# Reshaping a minibinder against an Eggerthella OB-fold protein

The target is an OB-fold protein from Eggerthella.

Target sequence: MVYHAWKYDDPSLSYNSYTVADLLNELEGNAMRAKDAHKNELVQLKGYIAGFDASGSYVTVGTSDRWSFDDVRCDIETDEQKAILSDHSVGDYICLQGKITMVGELLGYSMDIHRIL

Starting binder sequence: SKEIEKLEEKVEEKFYEEARKVLEEKAEGLEVQVIREAMSKGKIDTKEGLKKVIEENGLSEKEAKELKKKVKEFVKENLEPLYEDVKKEVLKEN

This is the structural model for those sequences.
Amino acid sequence: MVYHAWKYDDPSLSYNSYTVADLLNELEGNAMRAKDAHKNELVQLKGYIAGFDASGSYVTVGTSDRWSFDDVRCDIETDEQKAILSDHSVGDYICLQGKITMVGELLGYSMDIHRIL
Amino acid sequence: SKEIEKLEEKVEEKFYEEARKVLEEKAEGLEVQVIREAMSKGKIDTKEGLKKVIEENGLSEKEAKELKKKVKEFVKENLEPLYEDVKKEVLKEN
Repeated sequence: MVYHAWKYDDPSLSYNSYTVADLLNELEGNAMRAKDAHKNELVQLKGYIAGFDASGSYVTVGTSDRWSFDDVRCDIETDEQKAILSDHSVGDYICLQGKITMVGELLGYSMDIHRIL
Repeated sequence: SKEIEKLEEKVEEKFYEEARKVLEEKAEGLEVQVIREAMSKGKIDTKEGLKKVIEENGLSEKEAKELKKKVKEFVKENLEPLYEDVKKEVLKEN
């Protein structure tokens, strides 16, 4: 039995919903407060795919603003996630759930993907 | 549709042409170098440009944060208005 298969299918997990734009505005407003509020938080993230890591380790999810500097790095955790994301393109709207693992003024947010909705 | 995609490509091509001219006219600064690096692949990827300039110049965390702020200001003042002007011009022609 593989315990990791249950981690992101646990129905008791509750995810707070944010857009990338909301998270980035909070970070710009006060990075210390954004880190306190969101590091290790379970989130449902809504945004637009900004890029794909060539090795398949992560995707970046940003705003619809062509000029956005910051995005959320979303680490790919499973082959199923990788397969789903391989069918997407830059600019696609996407909704996914996971845990924010990093909050930083320079490089923005990072999260682990639990599932893609 | 394919017509919309072709229009968007025209906007992008024209924008990069005009943006390169703006960058050639500006005095040297690290924020201008970030944009030049971001455009080296025919697309503005400011996050990659920022990372490269930070590494090449050995910037401290404080210096990198200030550079990121300057890059944002440069884009807002020079590139966003230019993009909108190019978009209007291309749409007017079609």

Every structure and effect described here comes from computational prediction, and none has been measured.

## Helix 3 and the target's loops

The first trial makes the replacement K47L in the binder's helix 3, where Lys47 forms a salt bridge with target Asp71 and rests against target Leu107. This variant is predicted to be a stronger binder than the starting design. Leu47 gives up the salt bridge but touches both Leu107 and Phe69 of the target, and binder Leu50 and Lys68 also reach that phenylalanine. A nonpolar side chain probably suits this greasy patch. K47L is carried forward.

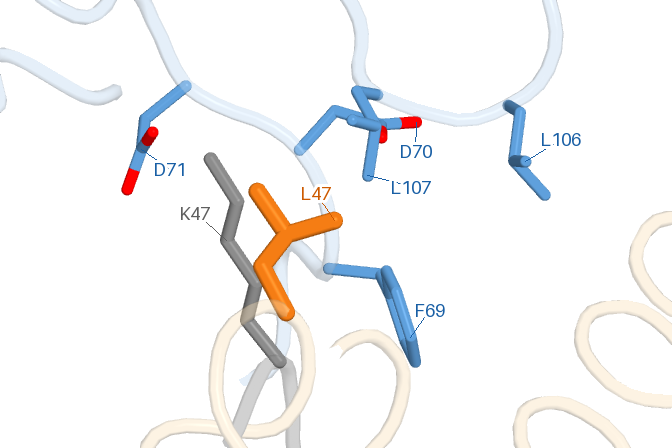
K47L is shown with the old side chain in gray, the new one in orange, and target residues including Phe69, Asp71 and Leu107 in blue. These views use one predicted model apiece and draw its polar contacts as dashes; the discussion ignores those that don't recur across predictions.

The next trial pairs T46L with the reversal L47K. Binder Thr46 and Leu47 both touch target Phe69. Once these replacements are made, the binder is expected to grip about as tightly as the best design so far. Lys47 recovers its salt bridge, while Leu46 spans target Trp67 and Phe69. The wider contact at 46 may offset the loss of leucine at 47. Neither replacement is kept.

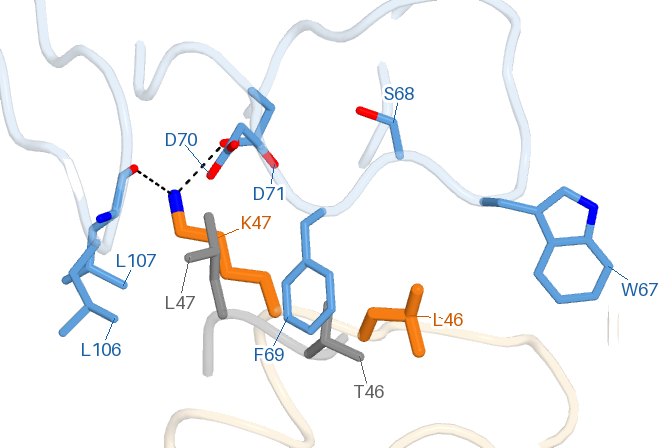
T46L and L47K appear beside target Trp67, Phe69, Asp71 and Leu107.

T46L is then combined with K68S. Binder Thr46 touches target Phe69, while binder Lys68, in helix 4, lies against target Phe69 and Leu106, pairs with Asp70 and hydrogen bonds to the backbone of Glu105 and Leu106. The predicted change in binding is a large decrease. The binder can no longer be placed reliably, so there are no new contacts to read. Serine is probably too short to link the two target loops as lysine does, although this trial does not isolate it. The pair is dropped.

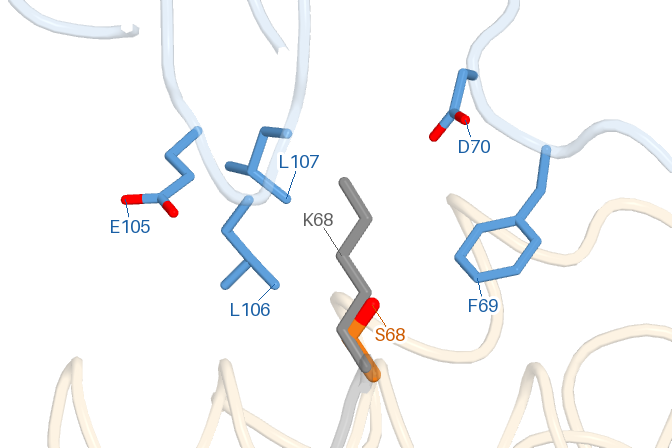
K68S is shown with target Phe69, Asp70, Glu105 and Leu106.

## Around target Trp67 and Phe69

F15R, L47S and L79I come together. Binder Phe15 in helix 1 and Leu79 in helix 4 both touch target Trp67, and binder Leu47 touches target Phe69 and Leu107. For predicted binding, the result is a loss relative to the best design so far. Arg15 and Ile79 still meet the tryptophan, and Arg15 pairs with target Asp65, but Ser47 only grazes target Asp71. The binder shifts, and its Glu12 loses a salt bridge to target Arg66. Reduced nonpolar contact may outweigh the new charge pair. All three are discarded.

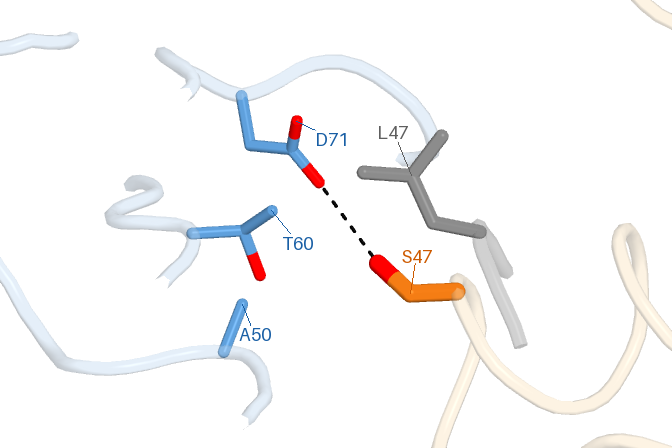
L47S is shown near target Ala50, Thr60 and Asp71, with the old binder laid onto the new pose.

The following trial makes I35M, T46F and Y83W. Binder Ile35 in helix 2 has no steady target contact, Thr46 touches target Phe69, and Tyr83 in helix 4 lies against target Arg66 and Trp67. This binder is predicted to outbind the best design so far. Phe46 covers target Trp67, Ser68 and Phe69, Trp83 keeps the tyrosine's partners, and Met35 finds no steady partner. Broader aromatic packing is a plausible reason, but no single replacement can take the credit. All three are carried forward.

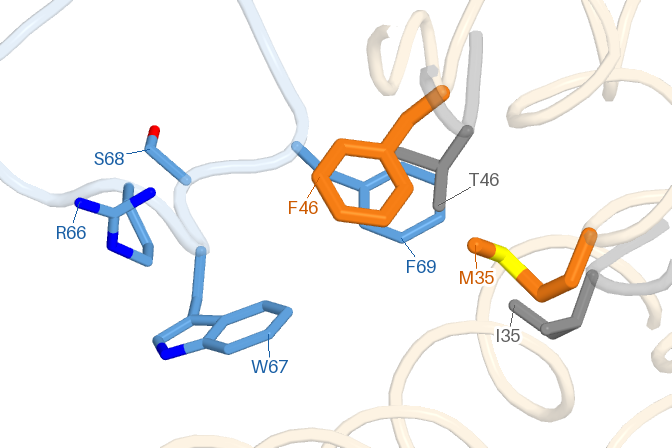
T46F and I35M are shown with target Arg66, Trp67, Ser68 and Phe69.

V71S changes a helix 4 valine that sits against target Phe69. The variant is modelled as a stronger binder than the best design so far. Ser71 still touches the ring, and binder Val75 now joins it. Binder Lys72 gains a salt bridge to target Asp70 and binder Lys51 reaches target Leu107, though binder Phe46 leaves target Ser68. A smaller side chain may let the helix settle more closely around the ring. V71S is kept.

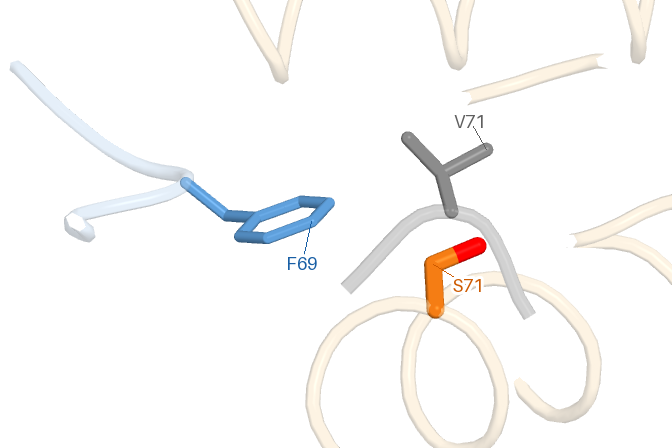
V71S is shown next to target Phe69.

## Helix 4 and its neighbors at the interface

K43V and K68I remove two binder lysines. Lys43, in a loop, only brushes target Ala50 and Val90, whereas Lys68 holds target Asp70 and the backbone of Glu105 and Leu106. With both replacements, the binder is expected to grip more loosely than the best design so far. Val43 skims target Phe52, and Ile68 retains only the packing against target Leu106. The likelier cause is that isoleucine cannot supply the polar bonds of Lys68. Neither replacement is retained.

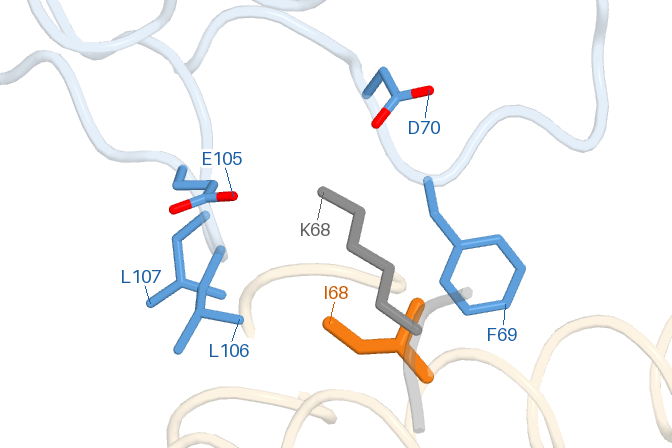
K68I appears with target Asp70, Glu105 and Leu106.

Next come L50F, S71M and V75Y. Binder Leu50 in helix 3 makes glancing contact with target Leu106, Ser71 touches target Phe69, and Val75 touches target Trp67 and Phe69. The computed effect on binding is a large decrease. No dependable bound arrangement emerges. All three side chains grow, so crowding around the target's aromatic loop is a reasonable guess, though their effects cannot be separated. The set is rejected.

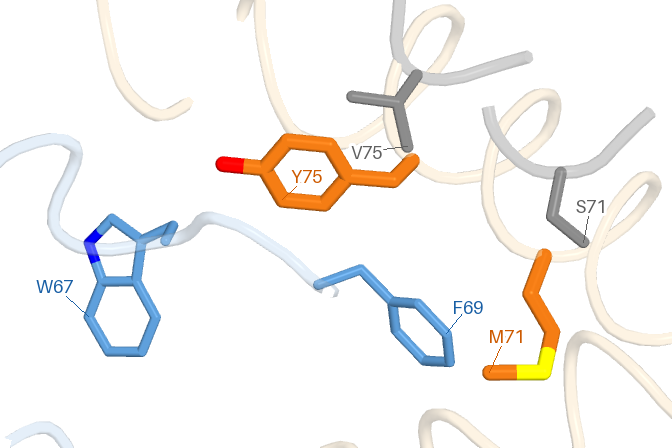
V75Y and S71M are shown with target Trp67 and Phe69.

F46M is tried with K72A. Binder Phe46 lies against target Trp67 and Phe69, while Lys72 touches target Phe69 and pairs with target Asp70. In modelled binding, the result is a loss against the best design so far. Met46 contacts target Trp67, Ser68 and Phe69, and Ala72 keeps the ring contact without the salt bridge. Flexible methionine may pack less well, or alanine may cover too little surface; the contacts do not settle it. Both are dropped.

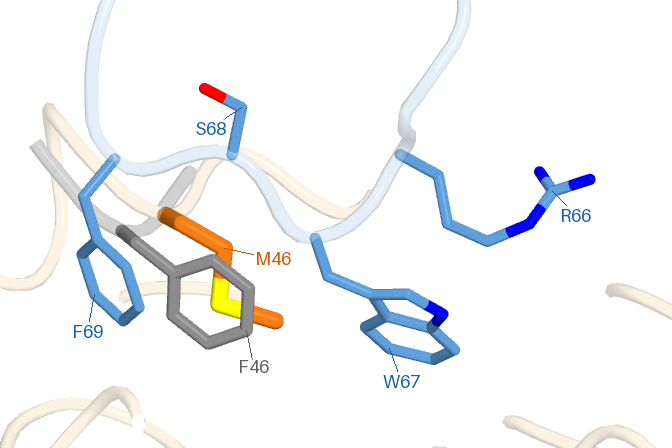
F46M appears beside target Arg66, Trp67, Ser68 and Phe69.

K72Q alone replaces the same lysine, with its contacts to target Phe69 and Asp70. This binder is predicted to match the best design so far. Gln72 stays against the ring and loses the salt bridge, which suggests that this charge pair contributes little and is unlikely to explain the previous loss by itself. The design keeps Lys72 at this point.

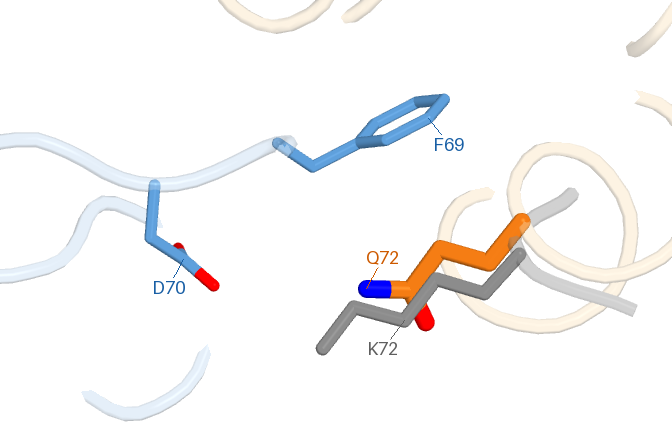
K72Q is shown with target Phe69 and Asp70.

K68A shortens the binder lysine that pairs with target Asp70, bonds to the backbone of target Glu105 and Leu106, and leans on that leucine. The variant is predicted to be a far weaker binder than the best design so far. Ala68 scarcely reaches target Leu106, and binder Phe46, Ala64 and Ser71 lose their contacts with target Trp67, Leu106 and Phe69, respectively. This trial isolates position 68, where the long chain and charged tip appear to hold two target loops at once. Lys68 stays.

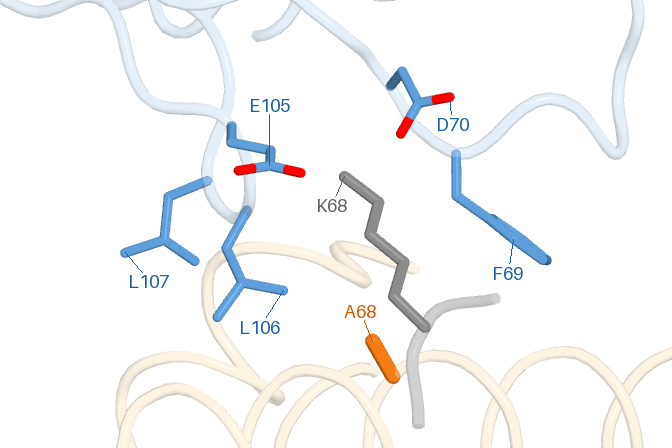
K68A is shown among target Phe69, Asp70, Glu105 and Leu106.

F46L and W83E replace two binder aromatics: Phe46 touches target Trp67 and Phe69, and Trp83 touches target Arg66 and Trp67. Once both are made, the expected grip is about as tight as that of the best design so far. Leu46 covers target Trp67, Ser68 and Phe69. Glu83 forms a salt bridge with target Arg66 and a hydrogen bond with Trp67, so polar bonds may make up for lost aromatic surface. The pair is not adopted.

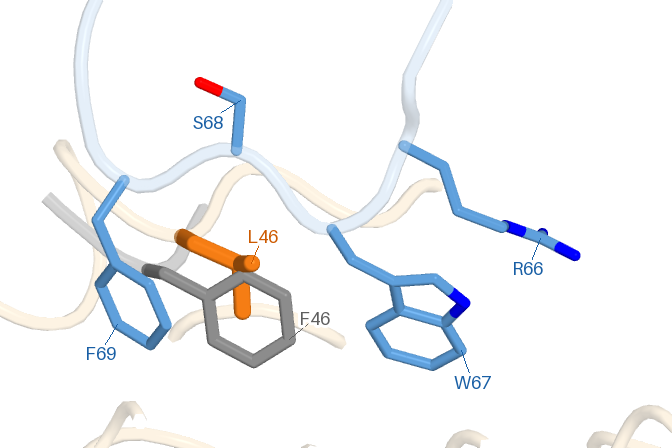
F46L is shown against target Trp67, Ser68 and Phe69.

A64V and V75I enlarge two helix 4 residues, Ala64 against target Leu106 and Val75 against target Trp67 and Phe69. The predicted change in binding is a decrease. Both new side chains keep those partners, but binder Lys68 loses its hydrogen bond to the backbone of target Glu105, and binder Ile54 leaves target Leu106. Added bulk at either site may nudge the helix out of position, despite some new contacts nearby. Neither is kept.

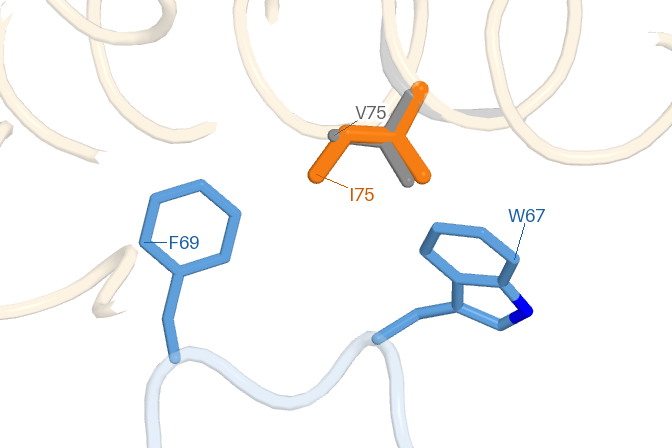
V75I is shown with target Trp67 and Phe69, with the old binder laid onto the new pose.

## Target Ala50 and the rim of Phe69

G29P and D45N alter binder Gly29 in helix 2 and Asp45 in the loop before helix 3, neither of which touches the target steadily. For computed binding, the result is a gain over the best design so far. Asn45 hydrogen bonds to the backbone of target Ala50, in a strand, while Pro29 makes no steady contact. Binder Leu47 gains contact with target Phe69 and Asp70, and binder Lys72 loses its salt bridge. The new bond, or less negative charge near an acidic target loop, may help, though an indirect effect of the proline is also possible. Both are carried forward.

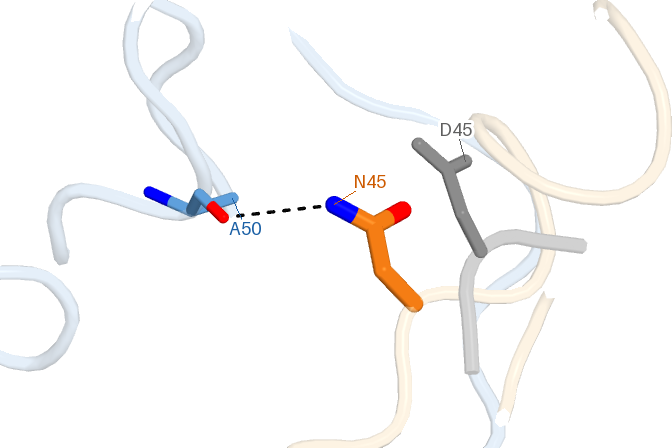
D45N appears next to target Ala50.

L47I changes the branching of binder Leu47, which now touches target Phe69, Asp70 and Asp71. In predicted binding, the variant matches the best design so far. Ile47 has the same partners, so the site seems to accept either nonpolar shape. The replacement is not taken up.

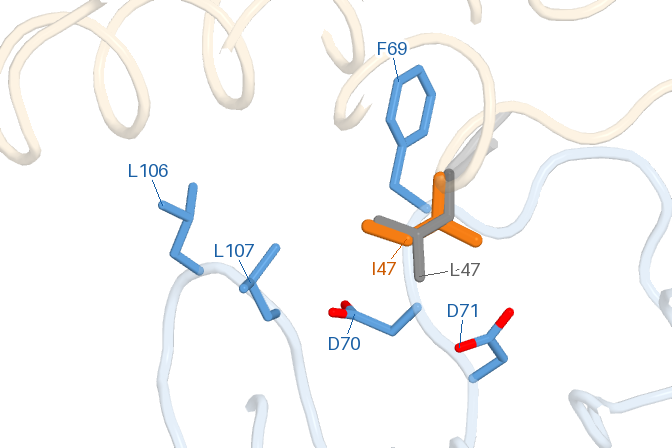
L47I is shown with target Phe69, Asp70 and Asp71.

S71K replaces the helix 4 serine that touches target Phe69. The variant is modelled as a far weaker binder than the best design so far. Lys71 still meets the ring, but binder Leu47 loses it and picks up target Leu107. These modest shifts do not fully explain so large a loss. Limited room is a likely factor, consistent with serine improving on valine and with the poor result of the set containing methionine. Ser71 stays.

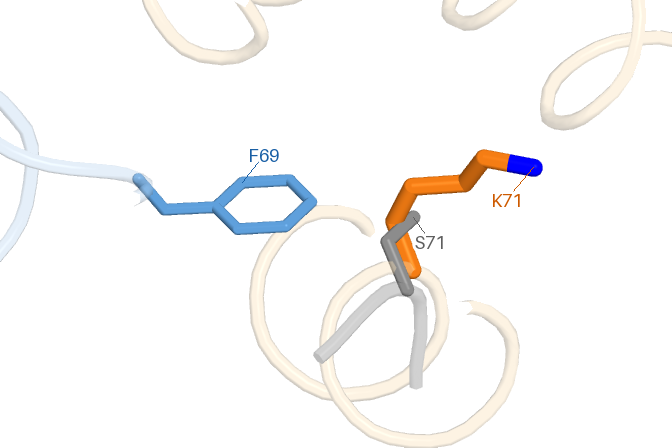
S71K appears beside target Phe69.

L47P is combined with K72Q. Binder Leu47, near the start of helix 3, touches target Phe69, Asp70 and Asp71, and Lys72 now touches only target Phe69. Once these replacements are made, the binder is expected to grip more tightly than the best design so far. Pro47 keeps the leucine's partners and adds target Ser68, while Gln72 stays on the ring. Proline is often well tolerated in a helix's first turn, and its compact ring may fit this loop closely. It is the likelier contributor, since K72Q alone made no clear difference in an earlier design. Both are kept.

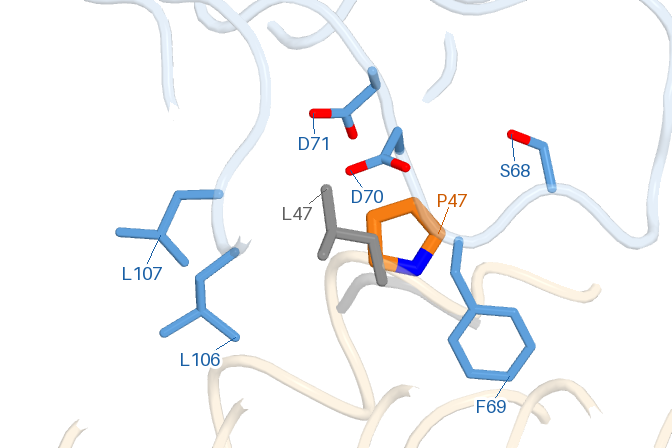
L47P is shown with target Ser68, Phe69, Asp70 and Asp71.

## The whole interface

The best design overall carries G29P, I35M, D45N, T46F, K47P, V71S, K72Q and Y83W. It is predicted to bind far better than the starting design, with a confidently modelled interface.

Final binder sequence: SKEIEKLEEKVEEKFYEEARKVLEEKAEPLEVQVMREAMSKGKINFPEGLKKVIEENGLSEKEAKELKKKSQEFVKENLEPLWEDVKKEVLKEN

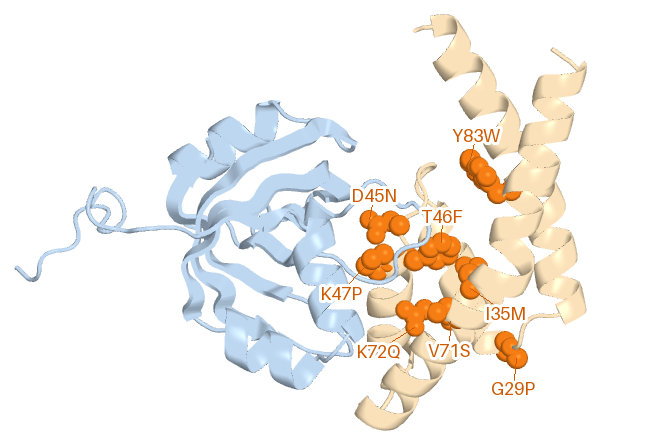
The final complex is shown with the target in pale blue, the binder in pale orange and the side chains that differ from the start as orange spheres.

The predictions favor a binder that surrounds target Trp67 and Phe69 while holding the neighboring loop at target Glu105 to Leu107. The clearest requirement is lysine at binder position 68, linking target Asp70 to that loop's backbone. Binder Phe15, Phe46, Val75 and Trp83 supply nonpolar packing around the target's rings, although leucine at 46 with glutamate at 83 does about as well.

They also favor a nonpolar residue at binder position 47, with proline in the best combination, a small serine at 71, and asparagine at 45, which was tried only alongside Pro29. Position 72 accepts lysine or glutamine. The changes to avoid are replacing Lys68, placing a long side chain at 71 and, on the evidence of combined replacements only, adding bulk at 50, 64 or 75.